# Mutations in a minibinder against a DUF2922 protein

The starting design was an 83-residue minibinder that lay against its target, a DUF2922 domain-containing protein from Bacillaceae, through two helices and their connecting loop. All structures and changes in binding were computed, not measured.

Target sequence: MAKVLELQFLNNAGKTTTVSIDEPNEPINASAVKNAMETIIASTVFQTYDGPVASIKGARLVDRTVTSYELV

Starting design: MSKRERSQEIFRKRVELTHLLFKFASSKKSRRKIAKIFANQLKLKLSIEGLLKISDKRLKRIAKKMYRIAKTGILTKADLNLN

Predicted structure:
């Protein structure tokens, strides 16, 4: 399972929008992530249905593990 | 700023944001997905037919760059020259 870097934004209506980056370069530099997210917000070009993203909600690296069971 | 100039600026910013986010991606597949996010927000279908419908020469050139980057996952130094 590939890891996913999730960049979480809020618009002015409080709605969450997530930009997902599959297979991110590790290690994750938190300062670089913050700077990129602030640049996206300042640009105003990343639009949601309810308007542009306005603030950072957070960022997380998701590492999902799946175990499958054979049902015979 | 005219509507045309504003549209051109929005296209330029989307290429720049695509480049910025490419730095976090380790694979071409991931870079293609990133580029598609920003290309889709141009209200253009990622198709050659959609690109042919753009009448503004500068806007069309930038849209073609976004389409190629979304198909290949490759962004070159020359692609950042958006004037």
């Amino acid at each position: 399972m590939a890891k996913v870097l999730e960049l979480q934004f809020l618009n002015n209506a409080g709605k969450t929008t997530t930009v997902s980056i599959d297979e991110p370069n590790e290690p994750i530099n938190a300062s670089a992530v913050k700077n990129a997210m602030e640049t996206i917000i300042a640009s105003t070009v990343f639009q949601t249905y309810d308007g542009p993203v306005a603030s950072i909600k957070g960022a997380r690296l998701v590492d999902r593990t799946v175990t499958s069971y054979e049902l015979v | 700023m005219s509507k045309r100039e504003r549209s051109q600026e929005i296209f330029r910013k989307r290429v720049e944001l695509t480049h910025l986010l490419f730095k976090f991606a380790s694979s071409k597949k991931s870079r293609r997905k990133i580029a598609k996010i920003f290309a889709n927000q141009l209200k253009l279908k990622l198709s050659i037919e959609g690109l042919l419908k753009i009448s503004d020469k500068r806007l069309k050139r930038i849209a073609k760059k976004m389409y190629r980057i979304a198909k290949t996952g490759i962004l070159t130094k020359a692609d950042l020259n958006l004037n």

On the binder's first helix, Ile10, Lys13 and Arg14 met target Val45, while Leu17, Leu20 and Leu21 covered the target helix around Ala36, Thr39 and Ile40. Binder Phe24 sat in a hydrophobic pocket formed by target Leu5, Ile21, Ala32, Val33 and Ala36. The connecting loop hydrogen-bonded to target Glu23 and Asn25. The second helix reached target Phe46 and Gln47, and its Lys33 formed a salt bridge with target Asp22.

## Lys13Phe

Lys13Phe, applied to the starting design, yielded a much looser predicted binder. Lys13 had rested against target Val45, whereas the phenylalanine lay against target Ser43, and binder Leu17 picked up a Val45 contact. A rigid ring may have fitted less well than a flexible lysine, although these shifts did not explain the size of the loss.

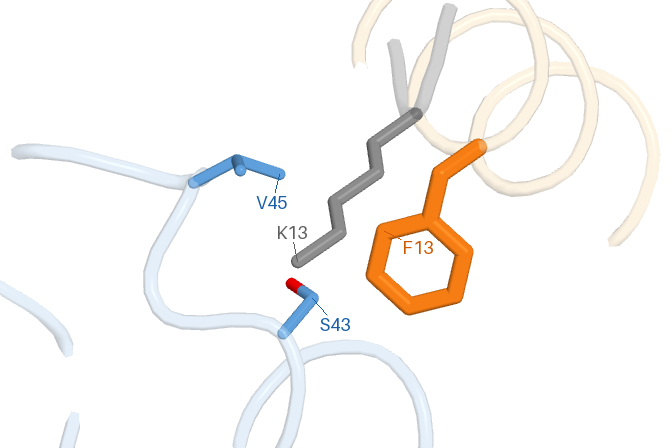
Lys13Phe near target Ser43 and Val45, with the old side chain in gray, the new one in orange and target residues in blue. The close-ups each come from a single predicted structure, whose polar contacts are dashed; only those that persist from model to model count as bonds in the text.

## Glu16Gly

Within the binder, Glu16Gly greatly decreased predicted affinity. Glu16 had made no stable target contact, yet the candidate could not be placed reliably. Glycine favors flexible backbones and may have destabilized the first helix.

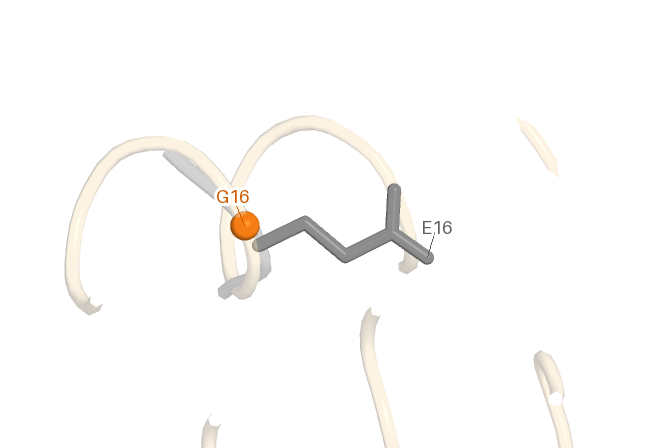
Glu16Gly, with no target residue near enough to be drawn.

## Leu17Val

Binding computed for Leu17Val was essentially unaltered, and the starting design remained the running best. The shorter side chain on the first helix kept target Ile40 but exchanged Thr39 for Val45. Binder Phe38 also reached Val45, while binder Ile10 and Lys13 lost contact with it and Arg14 lost its hydrogen bond. The gains and losses apparently balanced.

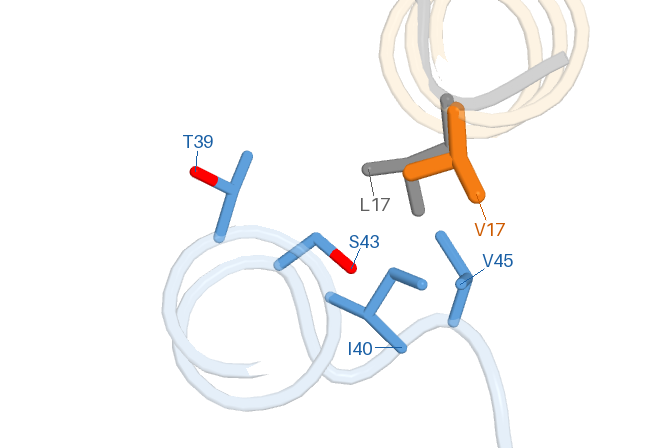
Leu17Val with target Thr39, Ile40, Ser43 and Val45.

## Ala25Arg

Incorporating Ala25Arg was predicted to reduce affinity sharply. The backbone of Ala25, in the binder loop, had hydrogen-bonded to target Asn25, but with arginine no dependable binding mode emerged. The long, charged side chain was probably hard to accommodate so close to the target.

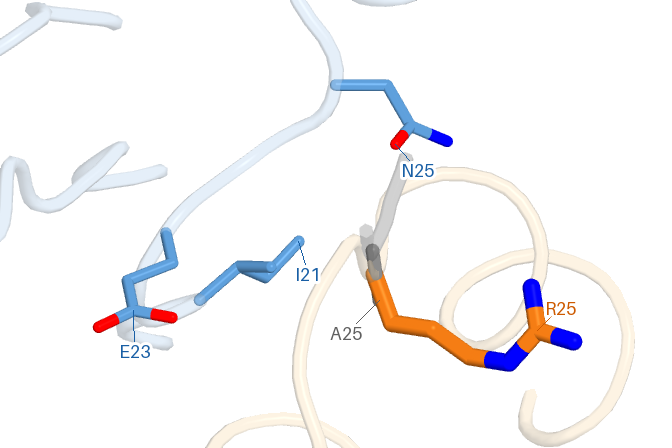
Ala25Arg with target Ile21, Glu23 and Asn25.

## Leu21Lys

Our model estimated that Leu21Lys greatly diminished binding. Leu21, on the first helix, had touched target Ile40, and the candidate had no well-defined position on the target. The likely cause was the cost of burying a charge against a nonpolar surface.

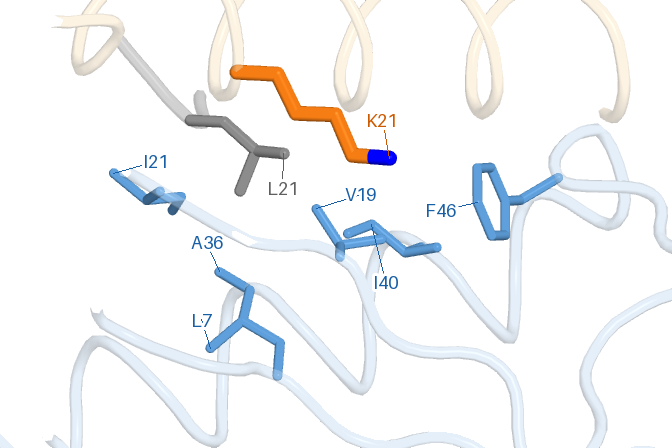
Leu21Lys laid onto the earlier design's pose, with target residues including Ile21, Ile40 and Phe46.

## Ala25Ser/Arg32Lys

The computed verdict on Ala25Ser/Arg32Lys was strongly beneficial, and this candidate became the running best. Where Ala25 had bonded to target Asn25, Ser25 hydrogen-bonded to the backbone of target Asp22 and Glu23. Binder Ser26 gave up its bonds to Glu23 and its packing against Asn25 for a backbone hydrogen bond to Asn25. Binder Leu17 gained target Ser43, and binder Leu21 gained target Ile21.

Position 32, on the second helix, made no lasting target contact with either side chain. A small hydroxyl group satisfying the target backbone was thus the more plausible explanation, but neither mutation was tested alone.

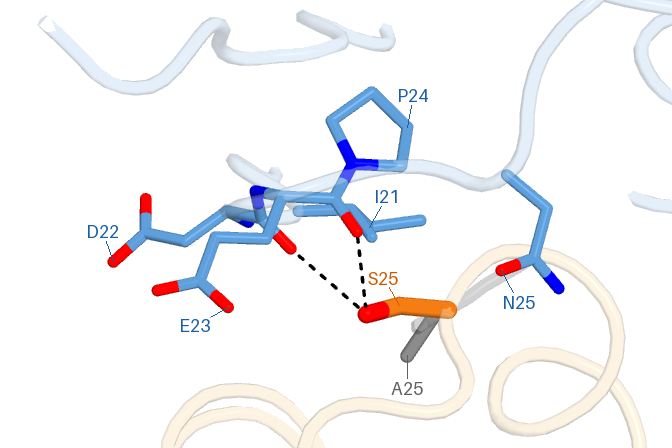
Ala25Ser beside target residues Ile21 through Asn25.

## Lys23Ala/Ser25Leu

Lys23Ala/Ser25Leu, applied to the new running best, yielded a far looser predicted binder. The backbone of Lys23, at the end of the first helix, had bonded to target Asn25, and Ser25 to target Asp22 and Glu23. No reliable complex was obtained after the change. Leucine removed the hydroxyl and added bulk, which may have disrupted the loop, though Lys23Ala could also have contributed.

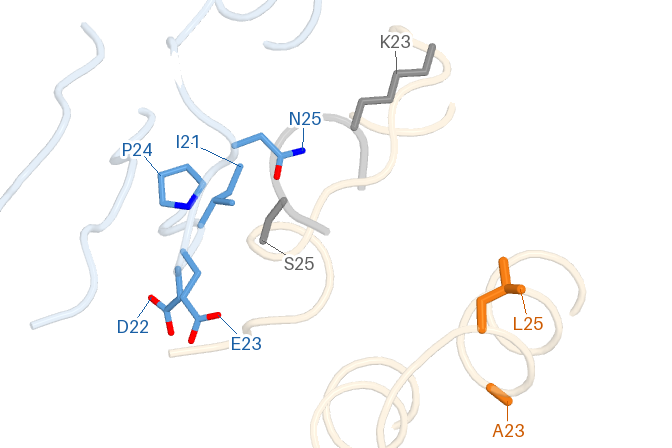
Lys23Ala/Ser25Leu laid onto the earlier design's pose, beside target Ile21 through Asn25.

## Gln8Glu

The Gln8Glu change did not appreciably alter predicted affinity and was not carried forward. Neither side chain engaged the target consistently, which suggested that this early part of the first helix could tolerate a new charge.

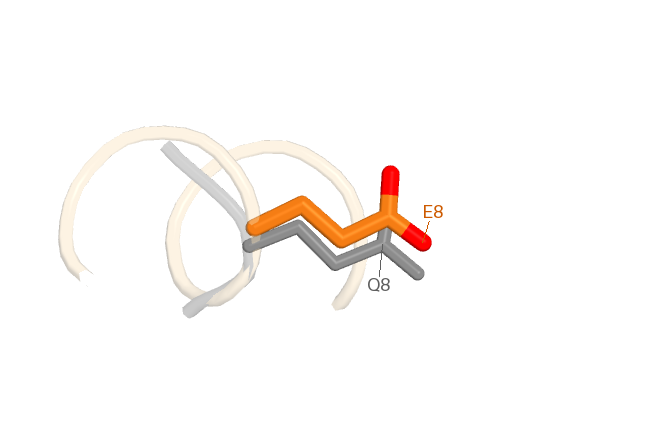
Gln8Glu, with no target residue within drawing range.

## Phe24Trp

Much weaker binding was computed for Phe24Trp. Phe24 had occupied the pocket between the target's helix and strands, with a backbone-to-backbone hydrogen bond to target Asn25. The tryptophan candidate could not be positioned with confidence, perhaps because its larger double ring did not fit.

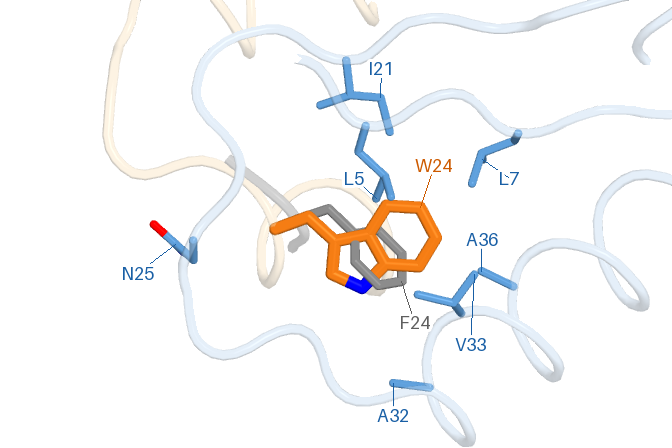
Phe24Trp among target residues including Leu5, Ile21, Ala32, Val33 and Ala36.

## Leu21Phe/Phe24Tyr

Incorporating Leu21Phe/Phe24Tyr was predicted to reduce affinity greatly. Leu21 had contacted target Ile21 and Ile40 next to the Phe24 pocket, and the candidate's placement was uncertain. Both mutations added bulk, and tyrosine brought a hydroxyl to a nonpolar site, so either could have been responsible.

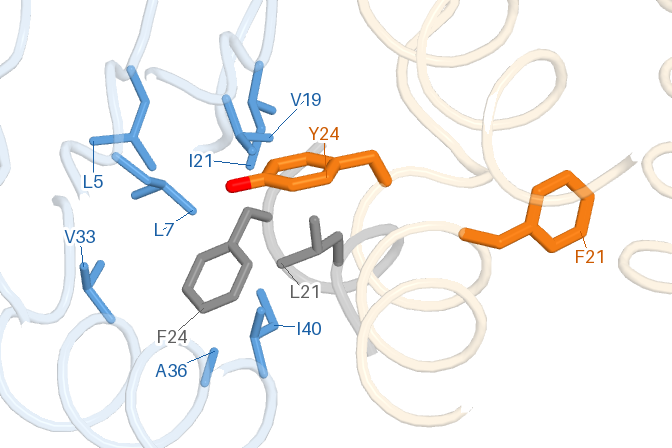
Leu21Phe/Phe24Tyr laid onto the earlier design's pose, with target residues including Leu5, Ile21, Val33 and Ile40.

## Gln41Asn

Our model estimated that Gln41Asn diminished binding. Asparagine, on the second helix, kept the hydrogen bond to the backbone of target Gln47 but lost glutamine's packing against Phe46 and Gln47. Binder Leu17, Phe38 and Leu44 also lost contact with target Ser43, Phe46 and Gln47, respectively. Glutamine's extra methylene group apparently let it bond and pack at once.

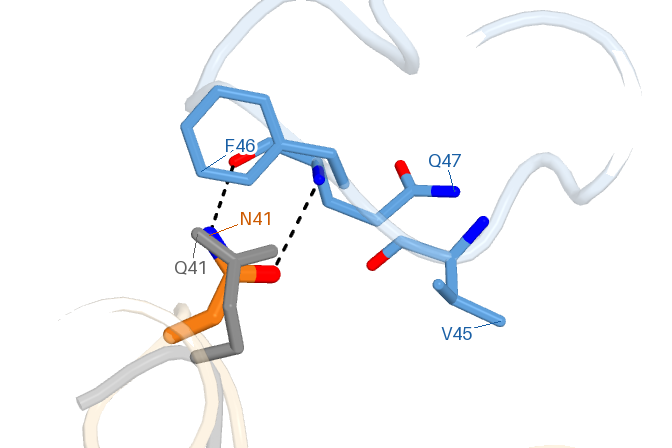
Gln41Asn with target Val45, Phe46 and Gln47.

## Phe24Leu/Ser25Met

The predicted verdict on Phe24Leu/Ser25Met was strongly detrimental. Phe24 had filled the pocket and Ser25 had bonded to the target backbone, and without them no convincing arrangement was found. Leucine may have underfilled the pocket, and methionine lacked serine's hydroxyl, but the two effects could not be separated.

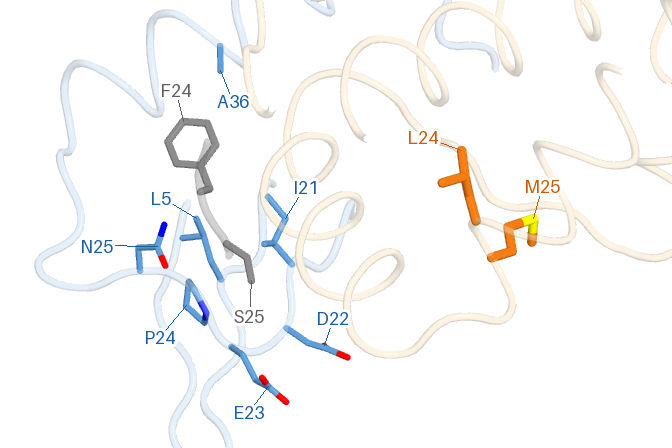
Phe24Leu/Ser25Met laid onto the earlier design's pose, with target Leu5, Ile21 through Asn25, and Ala36.

## Arg14Gln

Arg14Gln yielded a tighter predicted binder and joined Ala25Ser/Arg32Lys in the running best. Like arginine, the glutamine on the first helix lay against target Val45 and hydrogen-bonded to its backbone. The new contacts arose on the second helix, where binder Lys45 hydrogen-bonded to target Gln47 and the backbone of Thr44, and binder Ile48 met Gln47. A smaller, neutral residue may have let the positively charged Lys45 approach this target loop.

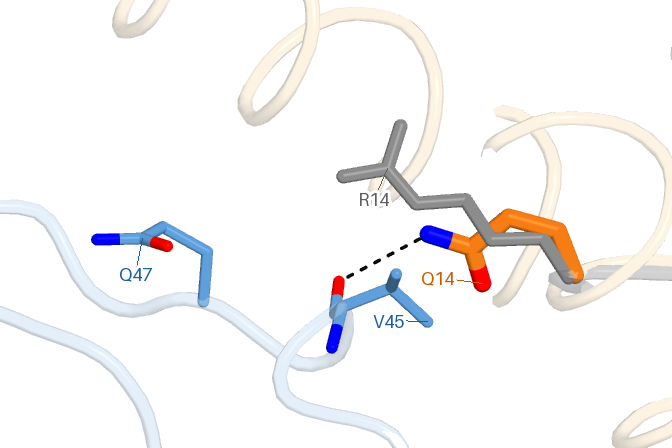
Arg14Gln with target Val45 and Gln47.

## Phe24Asp

Within the updated binder, Phe24Asp greatly decreased predicted affinity. The ring's pocket contacts gave way to an unresolved binding mode. Aspartate, short and charged, was probably a poor match for the pocket's hydrocarbon lining.

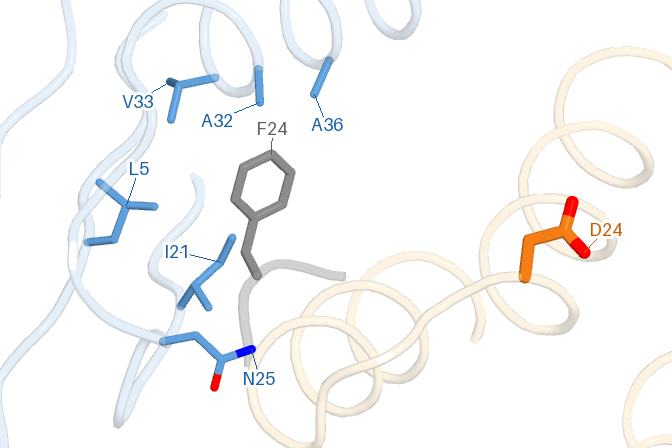
Phe24Asp laid onto the earlier design's pose, with target residues including Leu5, Ile21, Val33 and Ala36.

## Phe38Leu

Binding computed for Phe38Leu was much weaker. Leucine, on the second helix, still touched target Phe46, but binder Gln14 lost its hydrogen bond to target Val45, and binder Leu17 and Leu21 lost target Ser43 and Ile21, respectively. A new backbone hydrogen bond from binder Ser25 to target Asn25 did not compensate. The aromatic ring may have braced the first helix in position.

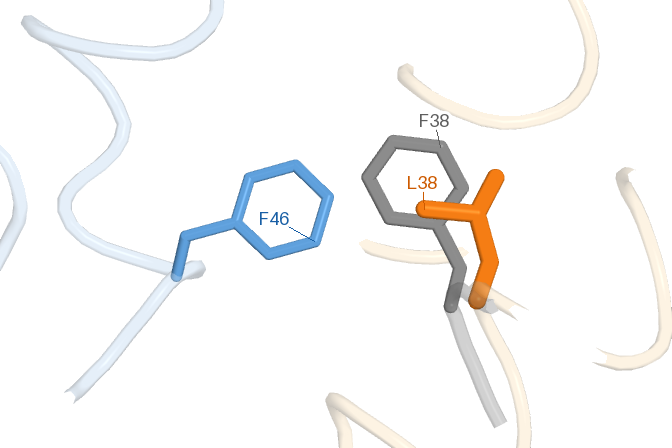
Phe38Leu beside target Phe46.

## Leu20Val/Leu44Phe

Incorporating Leu20Val/Leu44Phe was predicted to reduce affinity sharply. On the first helix, Val20 kept target Ala36 but lost Thr39. On the second, Phe44 kept target Gln47 and exchanged Thr48 for Tyr49, while binder Ile48 lost Gln47. Shorter reach at one site or added bulk at the other could have caused the decline.

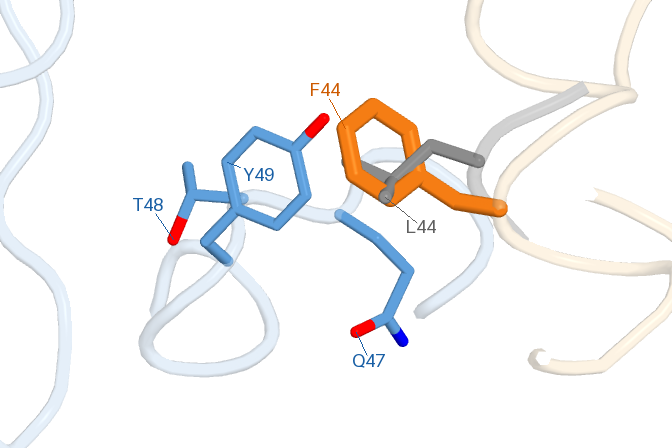
Leu44Phe with target Gln47, Thr48 and Tyr49.

## The final design and what the target favored

The best design overall carried Arg14Gln/Ala25Ser/Arg32Lys. It was predicted to bind far better than the starting design, through a confidently modelled interface.

Final design: MSKRERSQEIFRKQVELTHLLFKFSSSKKSRKKIAKIFANQLKLKLSIEGLLKISDKRLKRIAKKMYRIAKTGILTKADLNLN

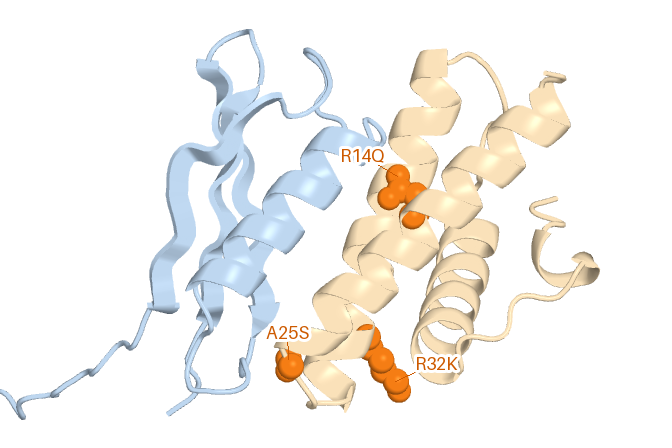
The final complex, with the target in pale blue, the binder in pale orange and side chains that differ from the start as orange spheres.

The predictions favored a closely fitted hydrophobic center: phenylalanine at binder position 24 in the pocket, leucines at 17, 20 and 21 along the target helix, and phenylalanine at 38 against target Phe46. Valine was tolerated at 17.

On either side, they favored neutral polar residues that bonded to the target backbone. These were serine at binder position 25, tested only alongside Lys32, for target Asp22 and Glu23, and glutamines at 14 and 41 for target Val45 and Gln47.

They disfavored charge at binder positions 21 and 24, every tested replacement of Phe24, and every candidate with a large residue at 25. Shorter side chains at 38 or 41, phenylalanine at 13 and the Leu20Val/Leu44Phe pair also lowered predicted binding, as did glycine at 16, a helical position with no consistent target contact.